# Designing a nanobody against ribosomal protein bS16

The target is small ribosomal subunit protein bS16 from a Bacteroidota bacterium.

Target sequence: MPAIIRLSRHGKKGQAFYHIVVADSRFARDARFIEKIGTYNPRTNPVTVNIKFDRCVDWVSKGAKPSDTMRSILSAQGVMFRSHLQKGVAKGVLTQEQADEKFNKWIADKEVQVNSNKSSTEASRKEAYKKRMAVELTSREARNARRQAKAAAAVPSEETVQVAPQADTSADTSADTPAAEPQA

Starting nanobody, numbered sequentially rather than by an antibody scheme: QVQLVESGGGLVQAGGSLRLSCAASGRSFFLYSTAWFRQAPGKEREFVAAVGWFGRTEYADSVKGRFTISRDNAKNTVFLQMNSLKPEDTAVYYCAASNYNNYEVEEHEYDYWGQGTQVTVSS

Computed backbone of the complex, before any changes:
């Protein structure tokens, strides 16, 4: 009865990859488990969660205790919401059709949010690239201006002072280094 | 129980297009991930494309850029749009479903299968 839901580390050194497993809390933590119900890959952006959804809802509804990390993951995937809806069906507050409709709406809204976040990440990448190209252009123009000032020895320089870019809020662009298609 | 029925196969000339449909019956099909596999004569069945929740998709390298998988949860239907067809795309195409919220590429991870639809691409 004391079933828990936890991450089980797999993958190579420095390349974290996890199985999501249901285990009996009374057993040692020696890879013994009752059921593998999914995988979690924290190396992708966004992180990849792949779960047997019905199995997760079943275990949670039967009182399996997720670890703190697993509770957050299962909540984000809608397992807790589906479990709540199914309790409403069992109590007669909802029909199964109503519960399915509410959950399908949740999935659709989540899909819009996920796609919006993906587009925003790509926009940030494009903006960072534009900023880098602008800095390179300014540097080239500064070198060219110094070269021209050196050549124009007879006339006082009226050069436009290059504006040093303000080092500010978004200088770091490098944390997001995508492998081509992180959809796996 | 989920039952899957493929349609939209047929004969098409190389360079042509087809759209396969996989109609599902059964409660809660929207909770499943869906994939297309294909099997040419004398070959093992191979992965073609998959779609999971939240619009996550995957394609075999041989079809990337030519095929597009999509789903319509209101109609319980998954589609495979096949463009720029080649003779080597000739196969029986199978729809498969799993209760993973995201796709798998391994055929043994799929619990429900359709009967298949023939696609033939002539030179």
């Amino acid at each position: 009865m004391p079933a828990i839901i936890r991450l089980s580390r797999h993958g190579k050194k420095g390349q974290a990859f996890y199985h999501i497993v249901v285990a009996d809390s009374r057993f040692a933590r020696d890879a013994r488990f009752i059921e593998k119900i999914g995988t979690y890959n924290p190396r992708t952006n966004p992180v990849t969660v792949n779960i047997k959804f019905d199995r997760c809802v079943d275990w949670v509804s039967k009182g399996a205790k997720p670890s703190d990390t697993m509770r957050s993951i299962l909540s984000a995937q809608g397992v807790m919401f589906r479990s709540h809806l199914q309790k409403g069906v069992a109590k007669g507050v909802l029909t199964q059709e109503q519960a399915d409709e509410k959950f399908n709406k949740w999935i659709a809204d989540k899909e819009v949010q996920v796609n919006s976040n993906k587009s925003s990440t790509e926009a940030s990448r494009k903006e960072a690239y534009k900023k880098r190209m602008a800095v390179e252009l300014t540097s080239r123009e500064a070198r060219n201006a110094r070269r021209q000032a050196k050549a124009a020895a007879a006339v006082p320089s009226e050069e436009t002072v290059q504006v040093a870019p303000q080092a500010d809020t978004s200088a770091d662009t490098s944390a997001d280094t995508p492998a081509a298609e992180p959809q796996a | 129980q989920v039952q899957l029925v493929e349609s939209g196969g047929g004969l098409v000339q190389a360079g042509g297009s087809l759209r396969l449909s996989c109609a599902a019956s059964g409660r809660s099909f929207f909770l499943y991930s869906t994939a297309w596999f294909r099997q040419a004569p004398g070959k093992e069945r191979e992965f073609v494309a998959a779609v999971g929740w939240f619009g996550r998709t995957e394609y075999a390298d041989s079809v990337k850029g030519r095929f597009t998988i999509s789903r319509d949860n209101a109609k319980n239907t998954v589609f495979l749009q096949m463009n720029s067809l080649k003779p080597e795309d000739t196969a029986v195409y199978y729809c498969a479903a799993s209760n993973y919220n995201n796709y798998e590429v391994e055929e043994h991870e799929y619990d429900y299968w359709g009967q298949g639809t023939q696609v033939t691409v002539s030179s």

Every structure and outcome here comes from computation, with no assay behind it.

1. Q: What happens with F54G+Y103R, in CDR2 and CDR3? A: Predicted binding is weaker than for the starting design. Binder F54 lies against target W106, K110, E111 and V114, all on one helix. Glycine only grazes E111, and neighboring G55 loses its backbone hydrogen bond to that residue. Position 103 has little contact with either side chain, so losing the aromatic ring at 54 is the likelier cause.

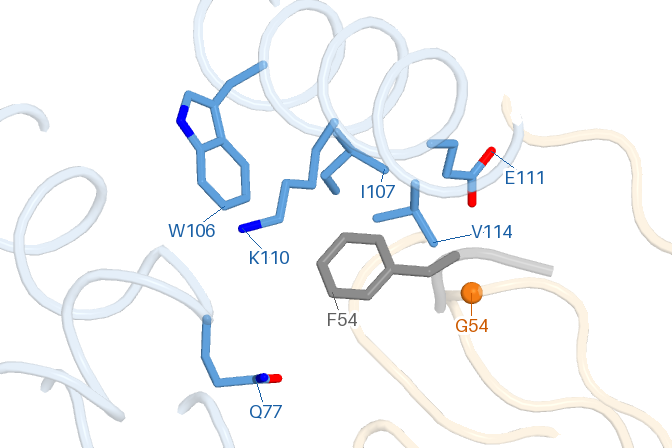
F54G near target W106, K110, E111 and V114, with the old side chain gray, the new one orange and target residues blue. Each close-up shows one of several predicted models, with close polar atoms joined by dashes; the discussion ignores those that don't recur across predictions.

2. Q: How does T57L+N101D fare? A: Predicted affinity falls sharply. Binder T57 has no steady contact, but N101 in CDR3 hydrogen bonds to target Q77 and the backbone of strand residue I51. Aspartate lacks asparagine's side-chain hydrogen bond donor and would bring a charge up to that strand. This is a plausible cost, though the model finds no reliable pose to confirm it.

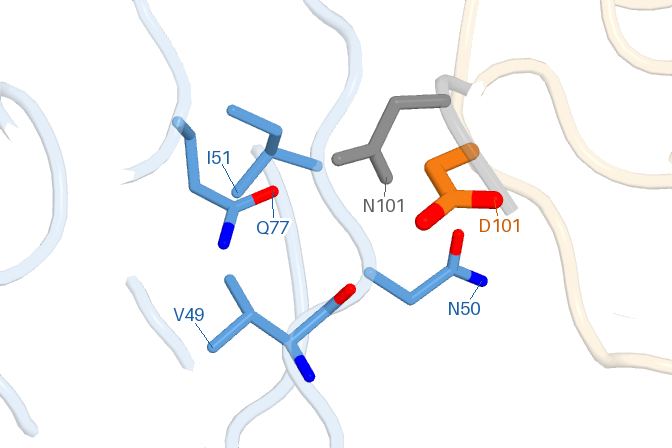
N101D, overlaid on the earlier pose, near target V49, N50, I51 and Q77.

3. Q: What does F30S+N101T do? A: Predicted binding is about the same, so the starting design stays. In CDR1, F30 gives up packing against target D100, F103, N104 and I107, and serine hydrogen bonds to target D54 instead. T101 keeps the bonds to target I51 and Q77 while adding contacts with N50 and F53. The pose shifts and CDR2 loses its hold on target E111, so gains and losses may cancel.

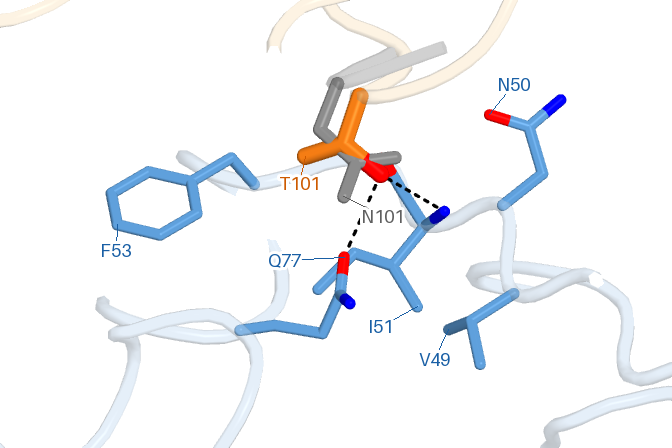
N101T beside target N50, I51, F53 and Q77.

4. Q: What about F30S+F54K+N101W? A: The calculation strongly disfavors it, and no trustworthy pose emerges. Lysine replaces the ring that rests on the target helix, and tryptophan may be too bulky for the place where N101 meets target I51. Either could be responsible.

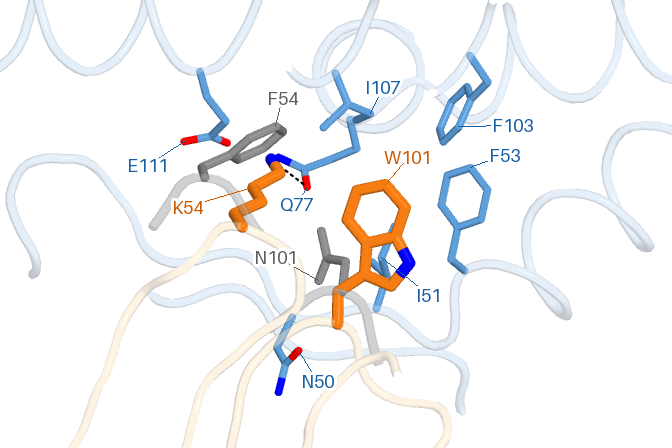
N101W and F54K near target I51, F53, Q77, I107 and E111.

5. Q: How does the model rate Y32R+Y100W+E104D? A: This design is less likely to bind, by the model. R32 forms a salt bridge with target D54, which tyrosine only brushed, and W100 adds target G38 to the old contacts with N50, I51 and K52. However, the shorter D104 drops the hydrogen bond to target N50, the pose moves, and binder F30 leaves target D100 and I107. New contacts alone do not guarantee a better prediction.

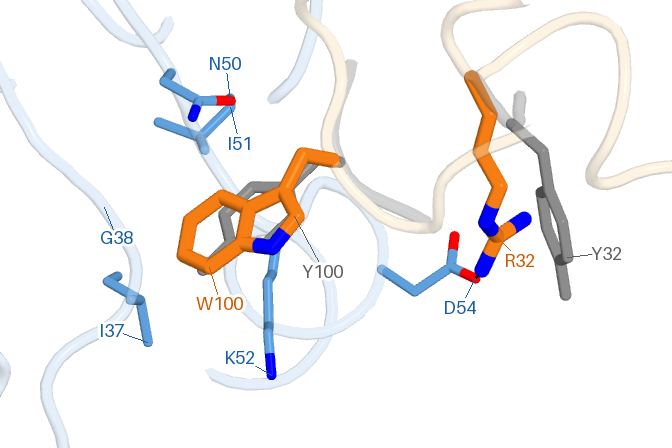
Y100W and Y32R with target G38, N50, I51, K52 and D54.

6. Q: What comes of R27L+L31V+N101F? A: These swaps are predicted to destabilize the complex severely. In CDR1 they alter R27, which touches target Q96, and shorten L31, which rests on target F53 and F103. Phenylalanine at 101 cannot make asparagine's side-chain hydrogen bonds. With no dependable pose, it is only an inference that this position needs something small and polar.

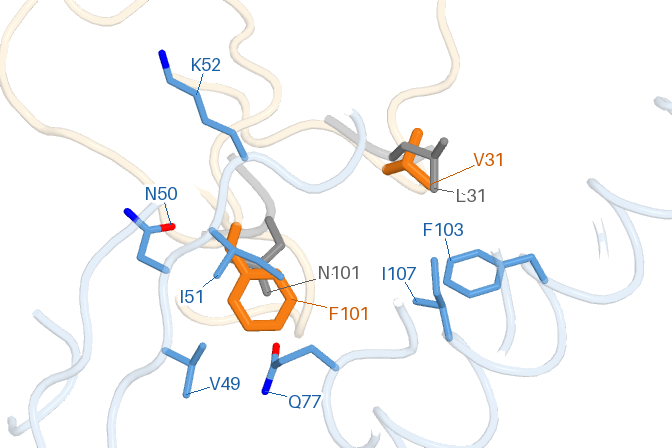
N101F and L31V, overlaid on the earlier pose, near target N50, I51, Q77 and F103.

7. Q: Where does S28I+Y32G+Y100M lead? A: Predicted affinity falls. M100 covers the same target residues as tyrosine, N50, I51 and K52, while I28 makes only glancing contact and G32 none. The pose shifts, and although CDR3 gains some contacts, binder L31 comes off target F53 and F103. Uncovering those hydrophobic rings may be the cost.

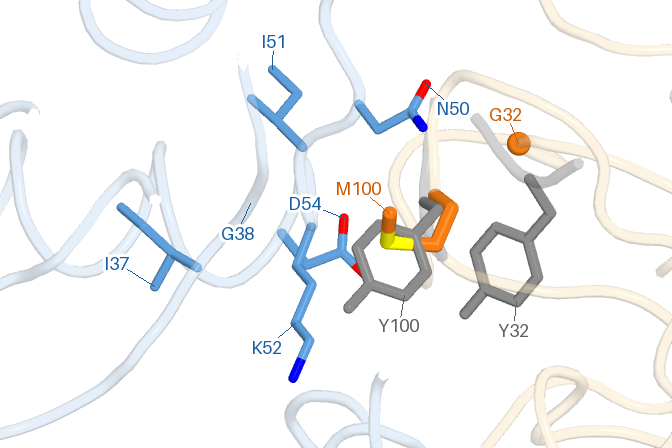
Y100M and Y32G near target N50, I51, K52 and D54.

8. Q: What is the effect of W53M+Y100W? A: Predicted binding is stronger, making this the best design so far, and both swaps carry forward. In CDR2, flexible M53 keeps tryptophan's packing on target F53, F103 and I107. The larger ring of W100 extends the strand contact to target G38. Binder F54 gains target Q77, while CDR2's contacts with E111 fade. Either swap could account for the improvement.

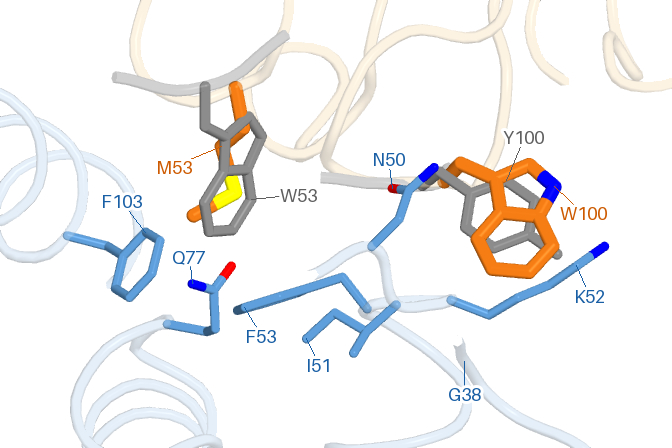
Y100W and W53M with target G38, N50, I51, K52, F53 and F103.

9. Q: Building on design 8, what does L31G+Y32N+F54E do? A: Predicted binding is much weaker. G31 abandons the packing on target F53 and F103, and N32 loses the hydrogen bond that Y32 now makes to target D54. E54 only skims the surface where phenylalanine met target Q77, W106, I107 and K110. Binder F30 and M53 lose contacts too, suggesting that too much hydrophobic cover has gone.

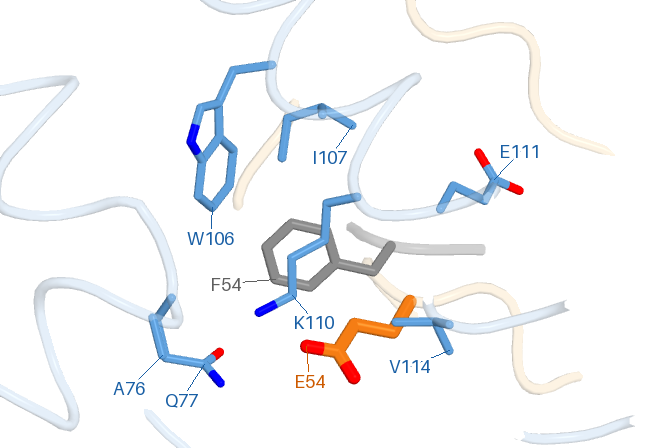
F54E near target Q77, W106, I107, K110 and V114.

10. Q: How does N99E+N101T+N102E, all in CDR3, turn out? A: The calculation favors it, so it becomes the best design so far. T101 keeps the hydrogen bonds to target I51, gives up Q77 and adds contacts with N50 and F53. Threonine's hydroxyl and methyl seem suited to a spot that needs both bonding and packing. E102 holds target N50 as asparagine did. E99 loses a backbone bond to target F53 but lies loosely near K52 and R55, where its negative charge may help. No single swap can be credited.

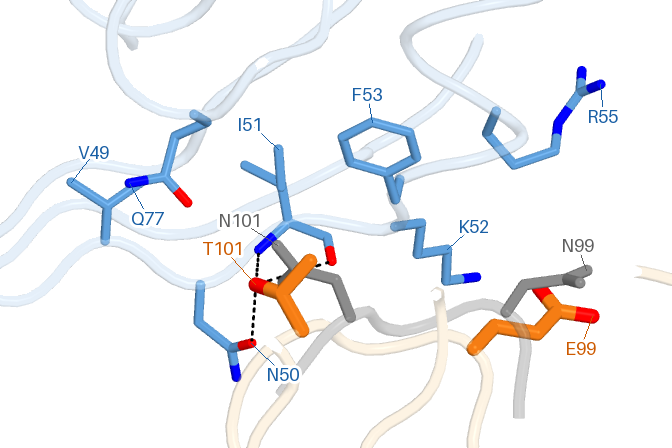
N101T and N99E with target N50, I51, K52, F53 and R55.

11. Q: What happens when design 10 takes R27N+W100S? A: Predicted affinity is essentially unchanged, and the swaps are not kept. N27 loses the salt bridge that R27 now makes with target D54. S100 only brushes the strands where tryptophan covered target I37, G38, N50, I51 and K52. The contacts do not explain why these losses cost so little.

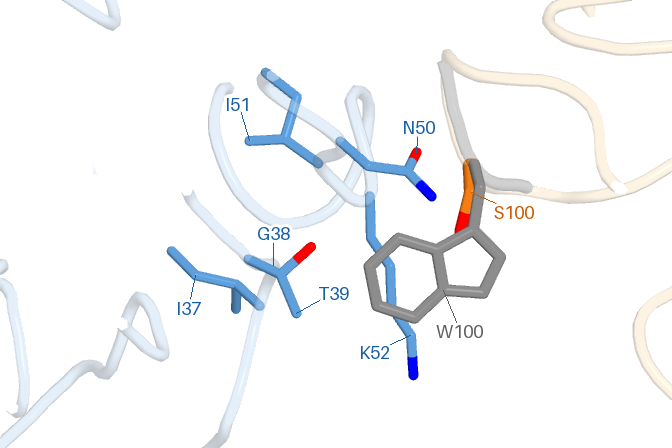
W100S near target I37, G38, N50, I51 and K52.

12. Q: And G55D+E99Y? A: This design is far less likely to bind, by the model. Binder G55 barely reaches target E111, but aspartate presses a negative charge against that glutamate. Y99 regains the backbone bond to target F53, yet removes the acid near target K52 and R55. Poorer charge matching at either site could explain the drop.

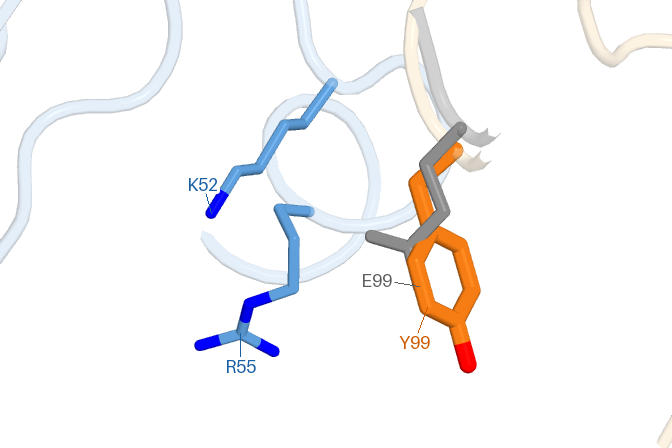
E99Y near target K52 and R55.

13. Q: What does the calculation make of L31F+F54E+W100Y? A: Predicted affinity falls steeply. F31 packs against target F53, F103 and I107, where L31 no longer had steady contact, but the pose shifts and binder M53 loses that same patch. E54 trades broad packing for a salt bridge with target K110, and Y100 no longer reaches target I37 or G38. The salt bridge appears to be poor compensation for the lost packing.

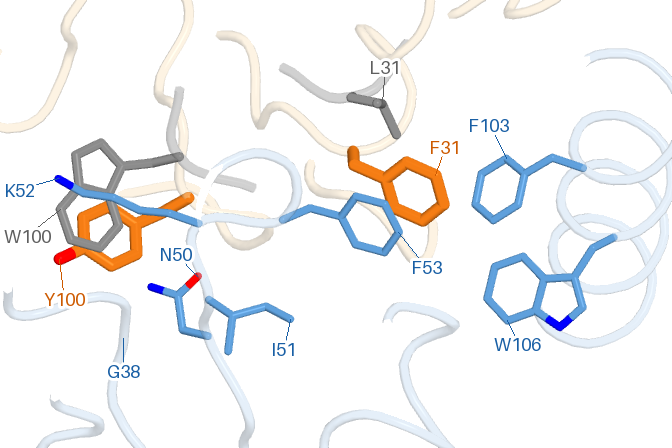
W100Y and L31F with target G38, N50, I51, K52, F53 and F103.

14. Q: How does R27Q+M53I+E104S compare? A: It is predicted to destabilize the complex. Q27 loses the salt bridge to target D54, and S104 gives up a faint contact with target N50. Branched I53 only grazes target I107, whereas methionine also reached F53 and F103. Since design 11 tolerates losing the salt bridge, the shorter reach at 53 is the likelier cause.

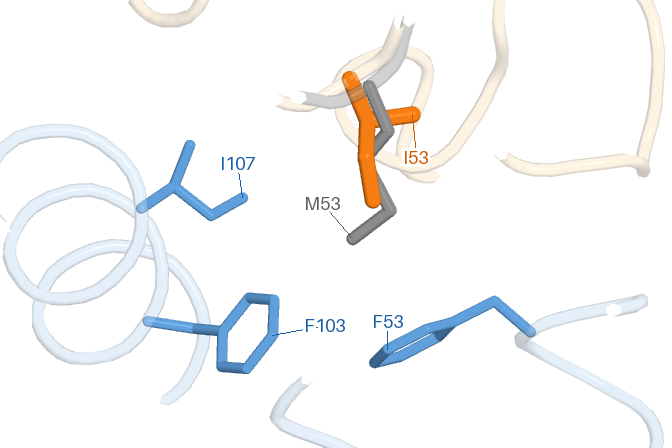
M53I near target F53, F103 and I107.

15. Q: What follows from F30S+L31T+R56N? A: Predicted affinity rises, and all three swaps enter the best design so far. S30 replaces packing on target F103 and N104 with a hydrogen bond to N104. T31 settles against target F53 and F103, and framework residue N73 now meets target N104. Position 56 has no steady contact before or after. Smaller side chains may let CDR1 sit more snugly, though none is tested alone.

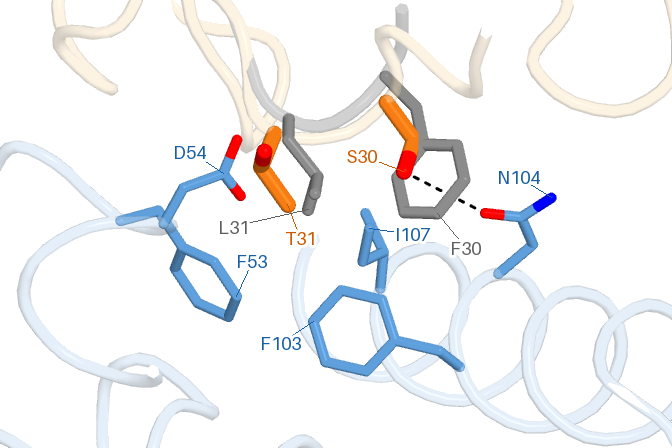
F30S and L31T with target F53, F103, N104 and I107.

16. Q: Starting from design 15, what does M53S+G55Y do? A: It is disfavored by the calculation. Y55 adds packing on target I107 and E111, but little S53 loses target F53 and F103 and scarcely reaches I107. As with isoleucine, the result suggests that position 53 needs enough length to span this hydrophobic patch.

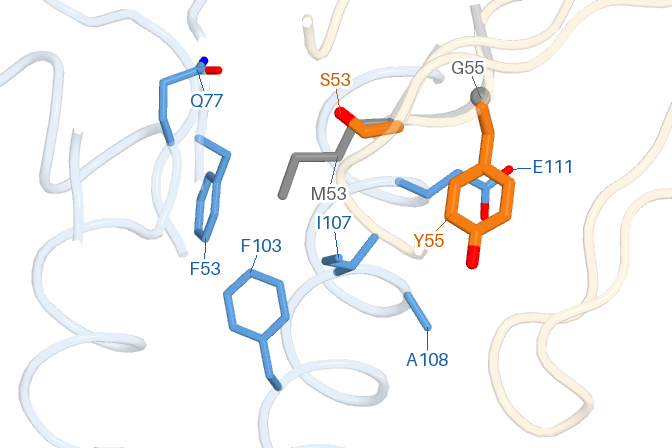
M53S and G55Y near target F53, F103, I107 and E111.

17. Q: What about R27D+S30N+W100Y? A: Predicted binding is weaker. N30 preserves the hydrogen bond to target N104, but D27 loses the salt bridge to target D54, and Y100 retreats from target I37 and G38. Hydrogen bonds from binder Y32 to target D54 and from T101 to target N50 also go. Reversing the charge near D54 may cost more than simply removing it.

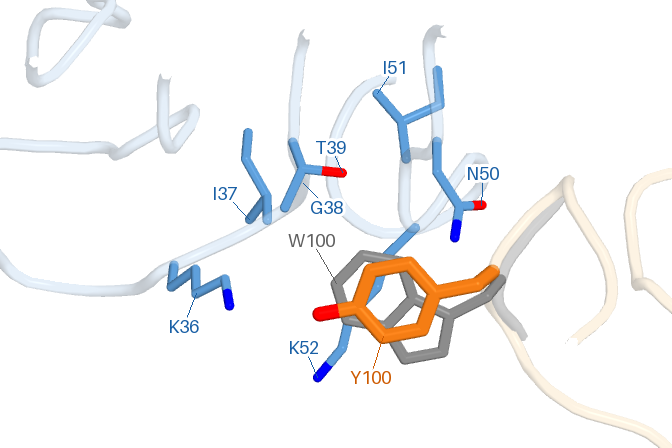
W100Y beside target I37, G38, N50, I51 and K52.

18. Q: How does W100S+E102D fare? A: The predicted stability of the complex holds about steady, and the swaps are not kept. D102 retains glutamate's packing and backbone hydrogen bond with target N50. S100 gives up most of tryptophan's strand contact, and T101 loses a hydrogen bond to target N50. Again, the large ring at 100 seems dispensable, for reasons the contacts do not reveal.

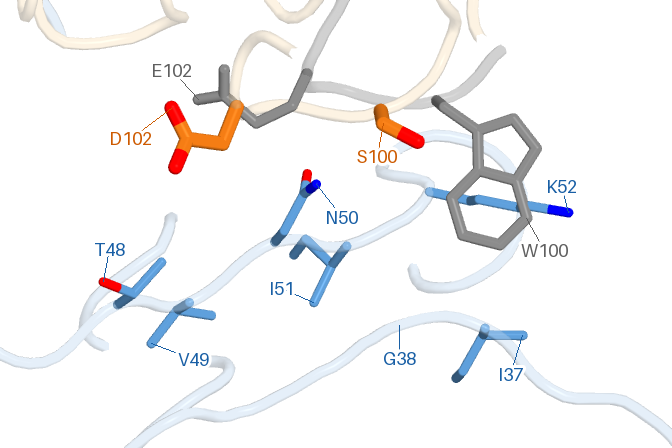
W100S and E102D near target I37, G38, N50, I51 and K52.

Design 15 is the best overall, carrying F30S+L31T+W53M+R56N+N99E+Y100W+N101T+N102E. Its interface is confidently modelled, and its predicted binding is far stronger than the starting design's.

Final sequence: QVQLVESGGGLVQAGGSLRLSCAASGRSFSTYSTAWFRQAPGKEREFVAAVGMFGNTEYADSVKGRFTISRDNAKNTVFLQMNSLKPEDTAVYYCAASEWTEYEVEEHEYDYWGQGTQVTVSS

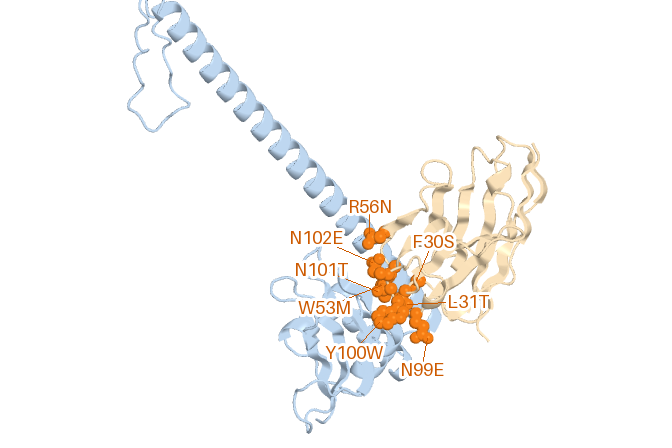
The final complex, with the target pale blue, the binder pale orange and side chains that differ from the start as orange spheres.

So what does this target want? The predictions favor a CDR3 that hydrogen bonds along the target strand at N50 and I51, with a small, neutral, polar residue such as threonine at binder position 101. Position 102 contributes a backbone bond and accepts asparagine, glutamate or aspartate. Tryptophan at 100 covers the most strand surface, although serine is tolerated.

On the target's helices, the predictions favor a long hydrophobic side chain such as methionine at binder 53, against target F53, F103 and I107, and phenylalanine at binder 54, against target Q77, W106 and K110. In CDR1, the favored design places small S30 at target N104 and T31 at target F53 and F103, while R27 and Y32 engage target D54.

The calculation disfavors designs with aspartate or a large ring at binder 101, a shorter side chain at 53, glycine or a charge at 54, or an acid at 27 or 55, near target D54 and E111. Each of these comes alongside other swaps, so they are patterns in the predictions rather than isolated effects.